# Nanobody mutants against a 2'-5' RNA ligase family protein

The target is a 2'-5' RNA ligase family protein from Cytophagales: MPEKKEDKRKLYFIGIVPPSPVFEEALKIKQYVYAQYGSKGALKSPPHITLHMPFKWDELKEEKLVDLLNEFVSECPIKPFALRLKSFDCFEPRVIFIAVEKSESLLVLQQELNRFCKTNLNLFNATYKEHAYHPHLTVAFRDLKKPDFYKAWSEFKDKPFEGNFLVNEFVLLKHNGQVWEKFISFPLK

The starting nanobody, numbered sequentially along its chain: QVQLVESGGGLVRPGGSLRLSCAASGSDVALDAMGWYRQAPGKQRELVARIYIGGGIIYADSVKGRFTISRDNAKNAVYLQMNSLKPEDTAVYYCNALDFDGGSTDYWGQGTQVTVSS

All structures and binding outcomes here were predicted by computation, not measured.

## Val29→Asn/Ile57→Thr/Ser104→Val

These three changes reduced predicted binding. Val29 in CDR1 had rested against target Asp143, Ile57 in CDR2 against His131, and Ser104 in CDR3 against Leu11 and Lys56. The mutant could not be placed reliably, so no single change could be blamed. The starting design remained the running best.

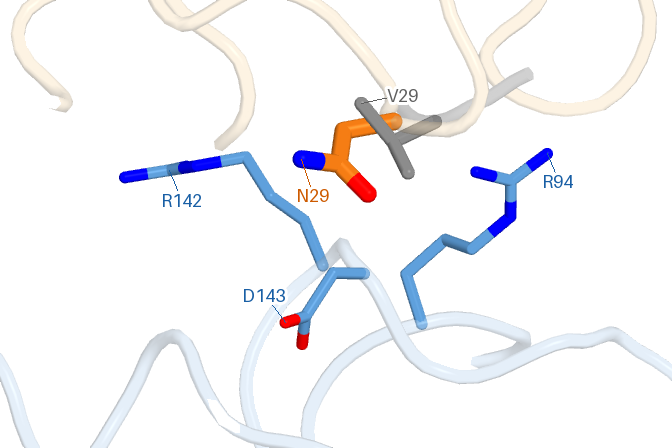
Val29→Asn near target Arg94, Arg142 and Asp143, with the old side chain gray, the new one orange and target residues blue. Dashes in these pictures mark polar contacts in a single prediction; a bond that most other predictions lack is treated as absent in the text.

## Asp28→Asn/Tyr59→Gly/Asp99→Glu/Asp106→Gln

Predicted binding was reduced here too, and the docking was uncertain. In CDR3, Asp99 and Asp106 had formed salt bridges with target Arg142 and Lys56. Glutamate lengthened one acid and glutamine neutralized the other, possibly disturbing both pairs. Asp28 had only grazed the target, while Tyr59 had leaned on its Glu130.

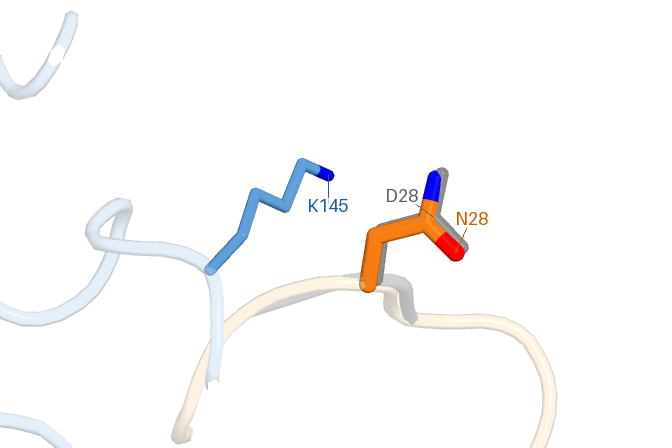
Asp28→Asn beside target Lys145, overlaid on the earlier design's pose.

## Tyr52→Trp/Ile53→Trp

Two tryptophans in CDR2 reduced predicted binding. Tyr52 had packed against target Met53 and Ala126, and Ile53 against Phe141 and Arg142. The larger rings may not have fitted, though no dependable pose emerged to show it.

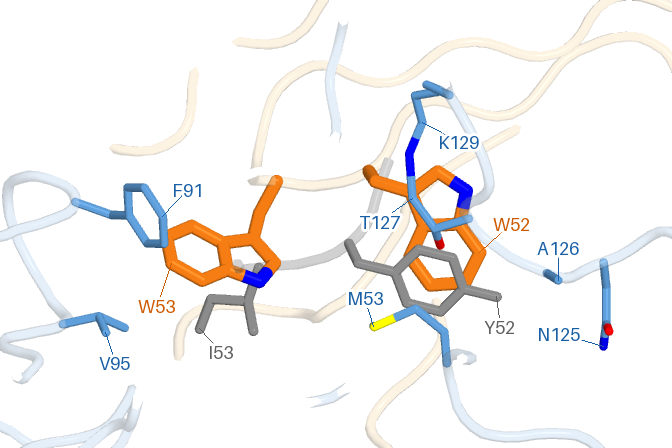
Tyr52→Trp/Ile53→Trp with target residues including Met53, Phe91, Val95 and Ala126.

## Phe100→Tyr/Gly102→Ile

This CDR3 pair improved predicted binding and became the running best. Tyr100 kept the phenylalanine's packing on target Leu11 and Pro54 and also reached Trp180. Ile102, like the glycine before it, made no lasting contact. In CDR1, Ala30 gained packing and a backbone-to-backbone hydrogen bond with target Arg142. The tyrosine's extra reach was a plausible cause, but Ile102 could have helped by restricting the loop.

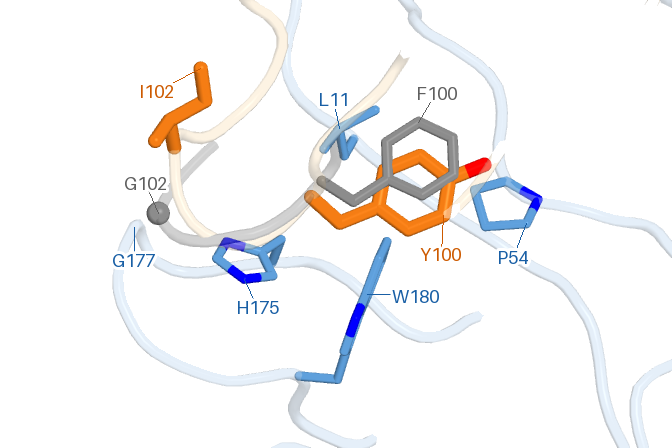
Phe100→Tyr/Gly102→Ile near target Leu11, Pro54, His175 and Trp180.

## Tyr52→Lys/Ile53→Thr

Predicted binding was sharply reduced, with no trustworthy pose. Tyr52 had covered target Met53 and Ala126, while Ile53 lay against Val95, Phe141 and Arg142. A charged lysine and a smaller, polar threonine probably suited these largely nonpolar surfaces poorly.

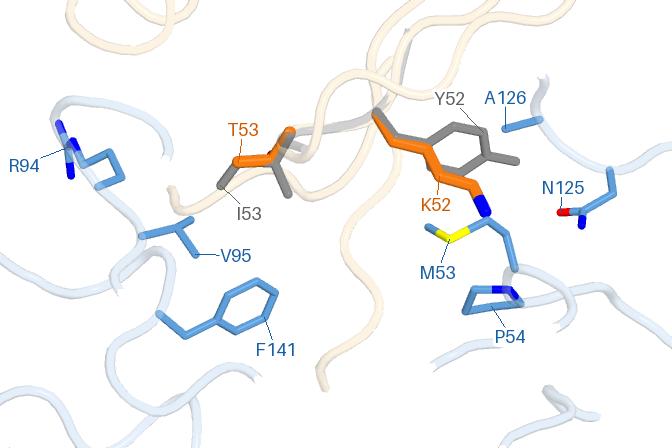
Tyr52→Lys/Ile53→Thr overlaid on the earlier pose, near target Met53, Val95, Ala126 and Phe141.

## Gly55→Lys/Ile57→Leu/Asp99→Gln/Tyr100→His

This mutant showed greatly reduced predicted binding and no settled position on the target. Gln99 lacked the charge that had paired with target Arg142, and His100 offered Leu11, Pro54 and Trp180 a smaller, more polar ring. In CDR2, Gly55 had hardly made contact, and Ile57 had hydrogen-bonded to target Thr127 through its backbone. The four effects could not be separated.

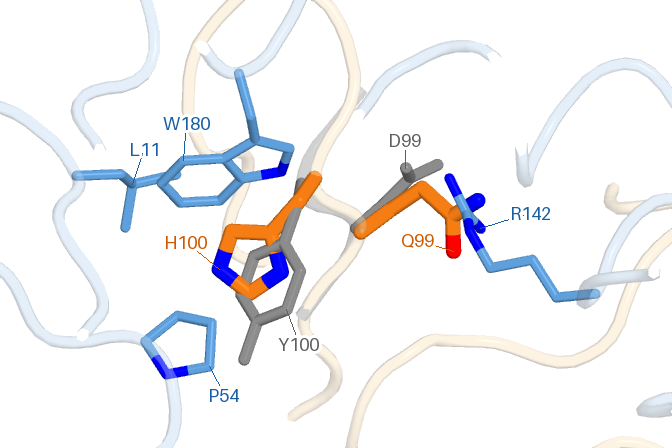
Asp99→Gln and Tyr100→His overlaid on the earlier pose, with target Leu11, Pro54, Arg142 and Trp180.

## Tyr52→Met/Ile58→Tyr

Together these changes strongly reduced predicted binding. Both CDR2 residues had touched target Ala126, with Tyr52 also on Met53 and Ile58 on Asn125. The replacements could still offer nonpolar surface, yet the complex became uncertain, suggesting that shape mattered as well.

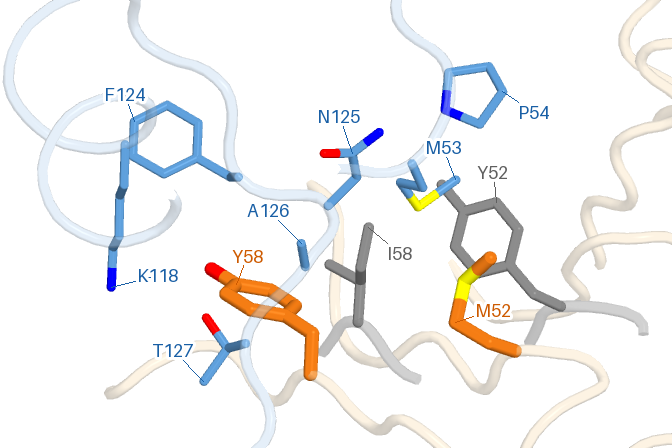
Tyr52→Met/Ile58→Tyr beside target Met53, Phe124, Asn125 and Ala126.

## Ala30→Glu/Asp32→Trp

Predicted binding was much reduced by this CDR1 pair, which yielded no credible pose. Ala30 had nestled against target Arg94 and Arg142, hydrogen-bonding to the latter through its backbone, and Asp32 had formed a salt bridge with Arg142. Tryptophan removed that charge, and both larger side chains may have crowded the backbone's close approach.

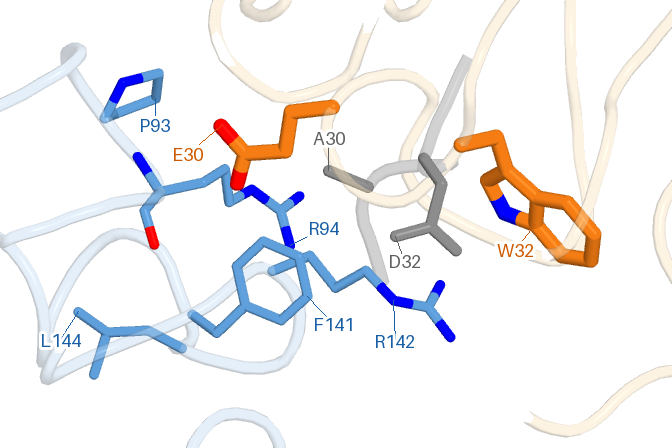
Ala30→Glu/Asp32→Trp overlaid on the earlier pose, near target Arg94, Phe141 and Arg142.

## Tyr59→Asp/Asp99→Ser

The result was heavily reduced predicted binding and an unresolved pose. Tyr59 in CDR2 had no persistent contact in the running best, whereas Asp99 paired with target Arg142. Losing that salt bridge was the simpler explanation, although Asp59 could have acted indirectly.

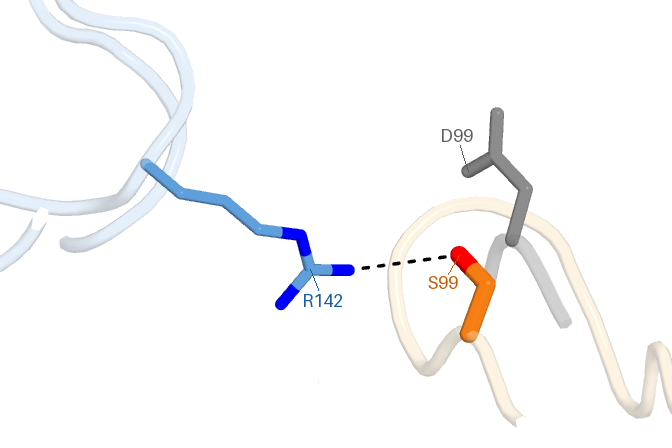
Asp99→Ser next to target Arg142.

## Gly54→Glu/Gly55→Arg

Replacing these CDR2 glycines greatly improved predicted binding, giving a new running best. They had only brushed the target. Glu54 now packed against target Phe91, Val95, His136 and Phe141 and hydrogen-bonded to His136 and Thr138, while Arg55 lay against Phe91. Glutamate seemed well suited, with a carbon stem for the nonpolar residues and a carboxylate for the polar ones, though it was never tested alone. Framework Asp61 also regained a salt bridge with target Lys118, while Ser104 lost touch with Leu11.

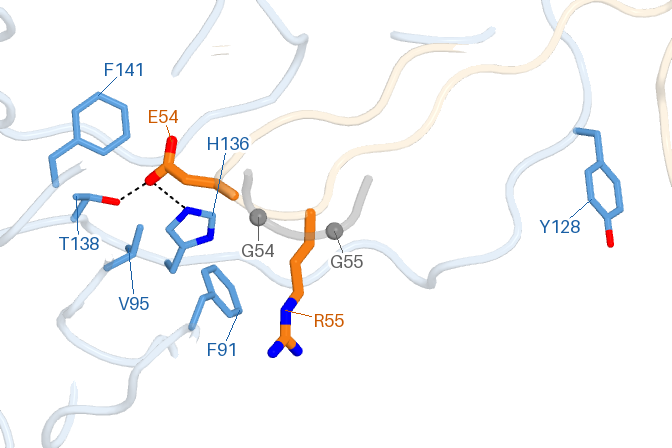
Gly54→Glu/Gly55→Arg among target Phe91, Val95, His136, Thr138 and Phe141.

## Val29→Glu/Ala30→Gly/Ile58→Asn

Predicted binding improved, and all three changes were carried forward. In CDR1, Glu29 made a salt bridge with target Arg142 where valine had only packed, despite sitting near the like-charged Asp143. Gly30 gave up alanine's packing but kept the backbone hydrogen bonds to Arg142.

In CDR2, Asn58 traded isoleucine's packing on target Phe124 and Ala126 for hydrogen bonds to the backbone of Asn125 and Ala126. Tyr52 also bonded to Asn125. The new polar contacts may have outweighed the losses, which included Tyr100's backbone bond to target His175.

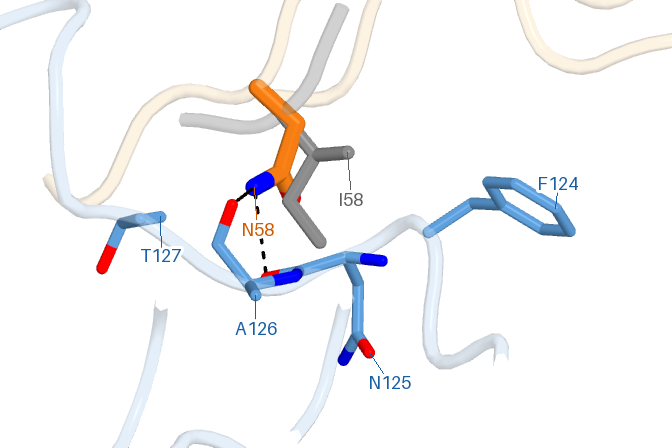
Ile58→Asn alongside target Phe124, Asn125, Ala126 and Thr127.

## Leu31→Gln/Gly56→Pro

This pair reduced predicted binding. Neither original residue had held a steady contact. Gln31 in CDR1 just reached target Arg142, and Pro56 in CDR2 packed on Met53 and Tyr128. Framework Leu47 and Asn58 gained packing on target Phe124, but Tyr52 lost its hydrogen bond to Asn125 and Asn58 its bond to Ala126. On their own, these changes apparently cost more than they added.

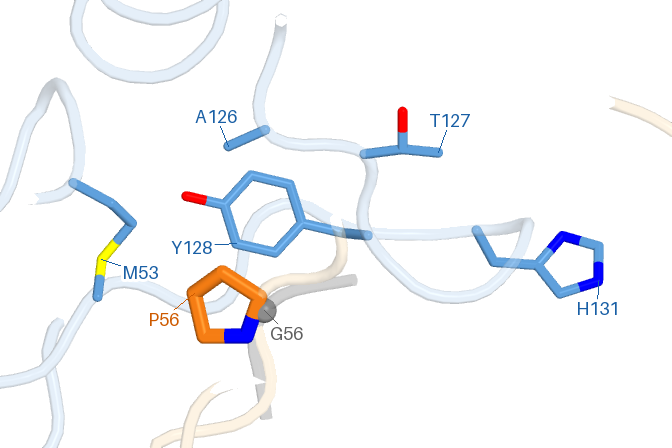
Gly56→Pro near target Met53, Ala126, Thr127 and Tyr128.

## Leu31→Gln/Gly56→Pro/Leu98→Ala/Ser104→Leu

With two CDR3 changes added to the same pair, predicted binding improved, and this mutant became the running best. Ser104 had touched target Asp7 and hydrogen-bonded to Arg9 and Lys56. Leu104 instead packed on Leu11 and Lys56, a natural match for a nonpolar side chain. Position 98 had no stable contact before or after, Gln31 again skimmed target Arg142, and Pro56 rested on Met53.

The pose shifted, and Asp32 exchanged its salt bridge with target Arg142 for packing on Phe141. Leu47 and Asn58 settled on target Phe124, while Tyr52 lost its bond to Asn125. Comparison with the previous mutant credited the turnaround to the two CDR3 changes, without distinguishing between them.

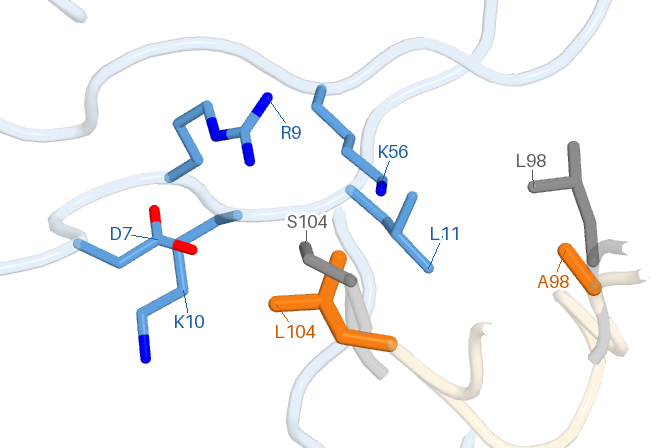
Leu98→Ala and Ser104→Leu with target Asp7, Arg9, Leu11 and Lys56.

## Glu29→Ala/Gly30→Leu/Pro56→Asn/Gly103→Glu

These changes markedly reduced predicted binding and left the pose in doubt. Ala29 could not keep the salt bridge with target Arg142, and Leu30 added bulk where the backbone had bonded to that arginine. Asn56 replaced the proline ring on target Met53, and Glu103 put a charge where CDR3 had lightly touched Leu11 and His175. Any of these could have contributed.

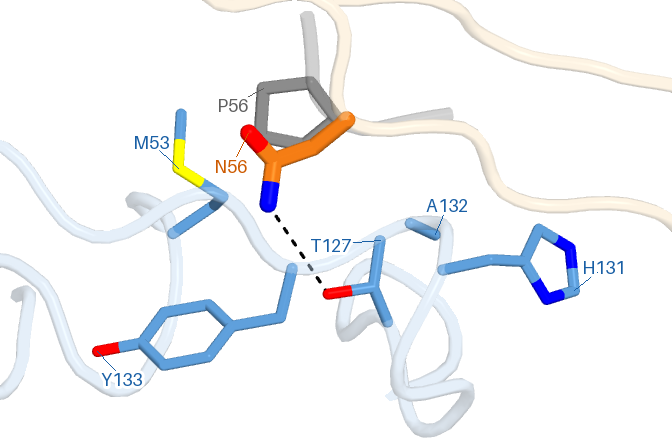
Pro56→Asn near target Met53, Thr127 and His131.

## Ile53→Asp/Asp101→Asn

Predicted binding was severely reduced. Ile53 had packed against target Arg94, Val95, Phe141 and Arg142, whereas Asp53 scarcely reached Arg94. In CDR3, Asn101 kept contact with target Lys44, Phe141 and His175 and bonded to the Gly41 backbone, but lost the salt bridge with Arg142.

As the pose moved, Asp32 recovered its bridge to target Arg142, but Asp28 let go of Arg94 and Lys145. Losing both a nonpolar anchor and a charge pair likely explained the outcome.

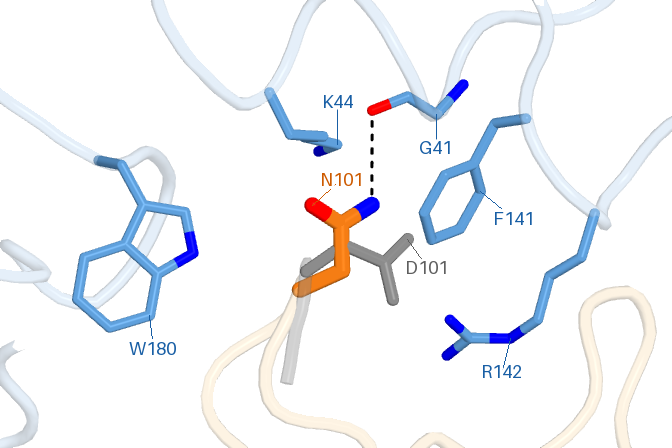
Asp101→Asn with target Gly41, Lys44, Phe141 and Arg142.

## Asp28→Tyr/Arg55→Trp

The two aromatic replacements substantially reduced predicted binding, and no convincing complex formed. Asp28 in CDR1 now held a salt bridge with target Lys145, which tyrosine could not supply. Arg55 had lain against target Phe91, where a rigid tryptophan may have fitted less easily.

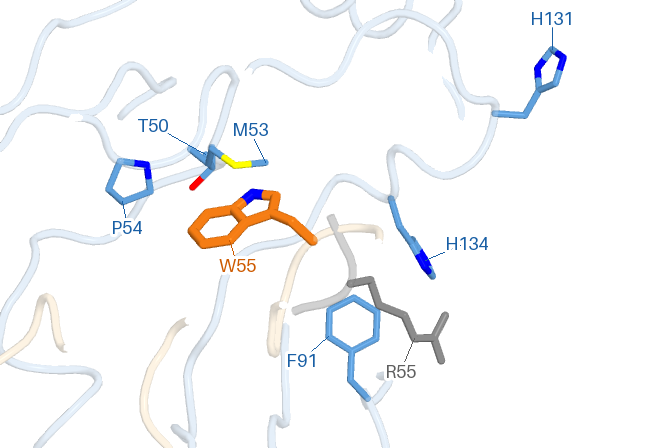
Arg55→Trp near target Met53, Phe91, His131 and His134.

## Asn58→Arg/Gly103→Tyr

This mutant had far lower predicted binding. Arg58 moved off target Phe124 onto Asn125 and Ala126, while Tyr103, like the glycine, made only glancing contact. Elsewhere, Leu47 left target Phe124, Tyr100 lost a backbone hydrogen bond to Trp180, and Asp101 stopped packing on Lys44. The larger side chains seemed to unsettle neighboring contacts while adding little.

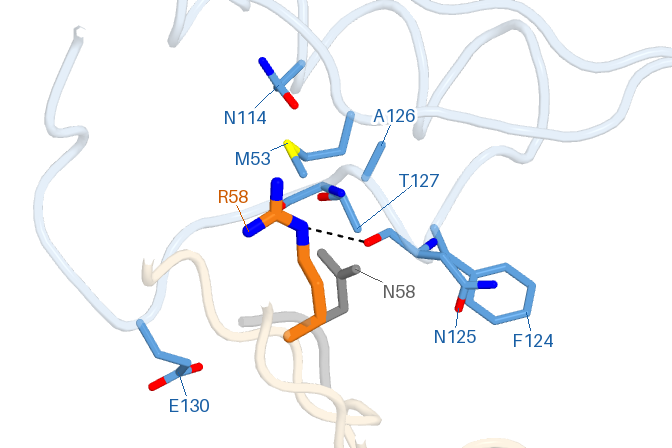
Asn58→Arg beside target Phe124, Asn125, Ala126 and Glu130.

## The resulting design

The best design overall was the Leu31→Gln/Gly56→Pro/Leu98→Ala/Ser104→Leu mutant, which also carried Phe100→Tyr/Gly102→Ile, Gly54→Glu/Gly55→Arg and Val29→Glu/Ala30→Gly/Ile58→Asn. Its modelled interface was confident, and its predicted binding was greatly improved over the start.

Its sequence: QVQLVESGGGLVRPGGSLRLSCAASGSDEGQDAMGWYRQAPGKQRELVARIYIERPINYADSVKGRFTISRDNAKNAVYLQMNSLKPEDTAVYYCNAADYDIGLTDYWGQGTQVTVSS

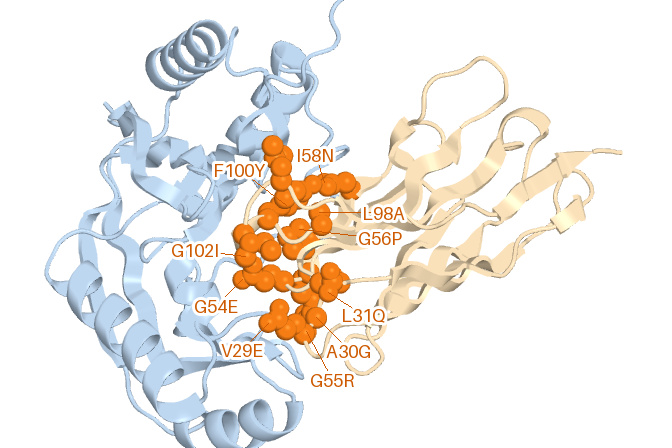
The final complex, with the target pale blue, the nanobody pale orange and side chains that differ from the start as orange spheres.

## What this target wants from a binder

The predictions favored acids around the target's loop residue Arg142, supplied by binder Glu29, Asp99 and Asp101, with a small residue at 30 whose backbone could bond to the arginine. Binder Asp28, Asp61 and Asp106 added salt bridges to target Lys145, Lys118 and Lys56.

In CDR2, they favored nonpolar Ile53 against target Val95 and Phe141, Glu54 reaching His136 and Thr138, and Arg55 along Phe91. Binder Tyr52 covered target Met53, and compact Asn58 joined Leu47 on Phe124. In CDR3, they favored aromatic Tyr100 and nonpolar Leu104 around the target's strand residue Leu11.

The predictions disfavored mutants that replaced binder Tyr52, Ile53 or Asp99, neutralized the acids at 28, 29, 101 or 106, or added bulk at 30, 58 or 103. Every mutant combined changes, so these preferences remain inferences about individual positions.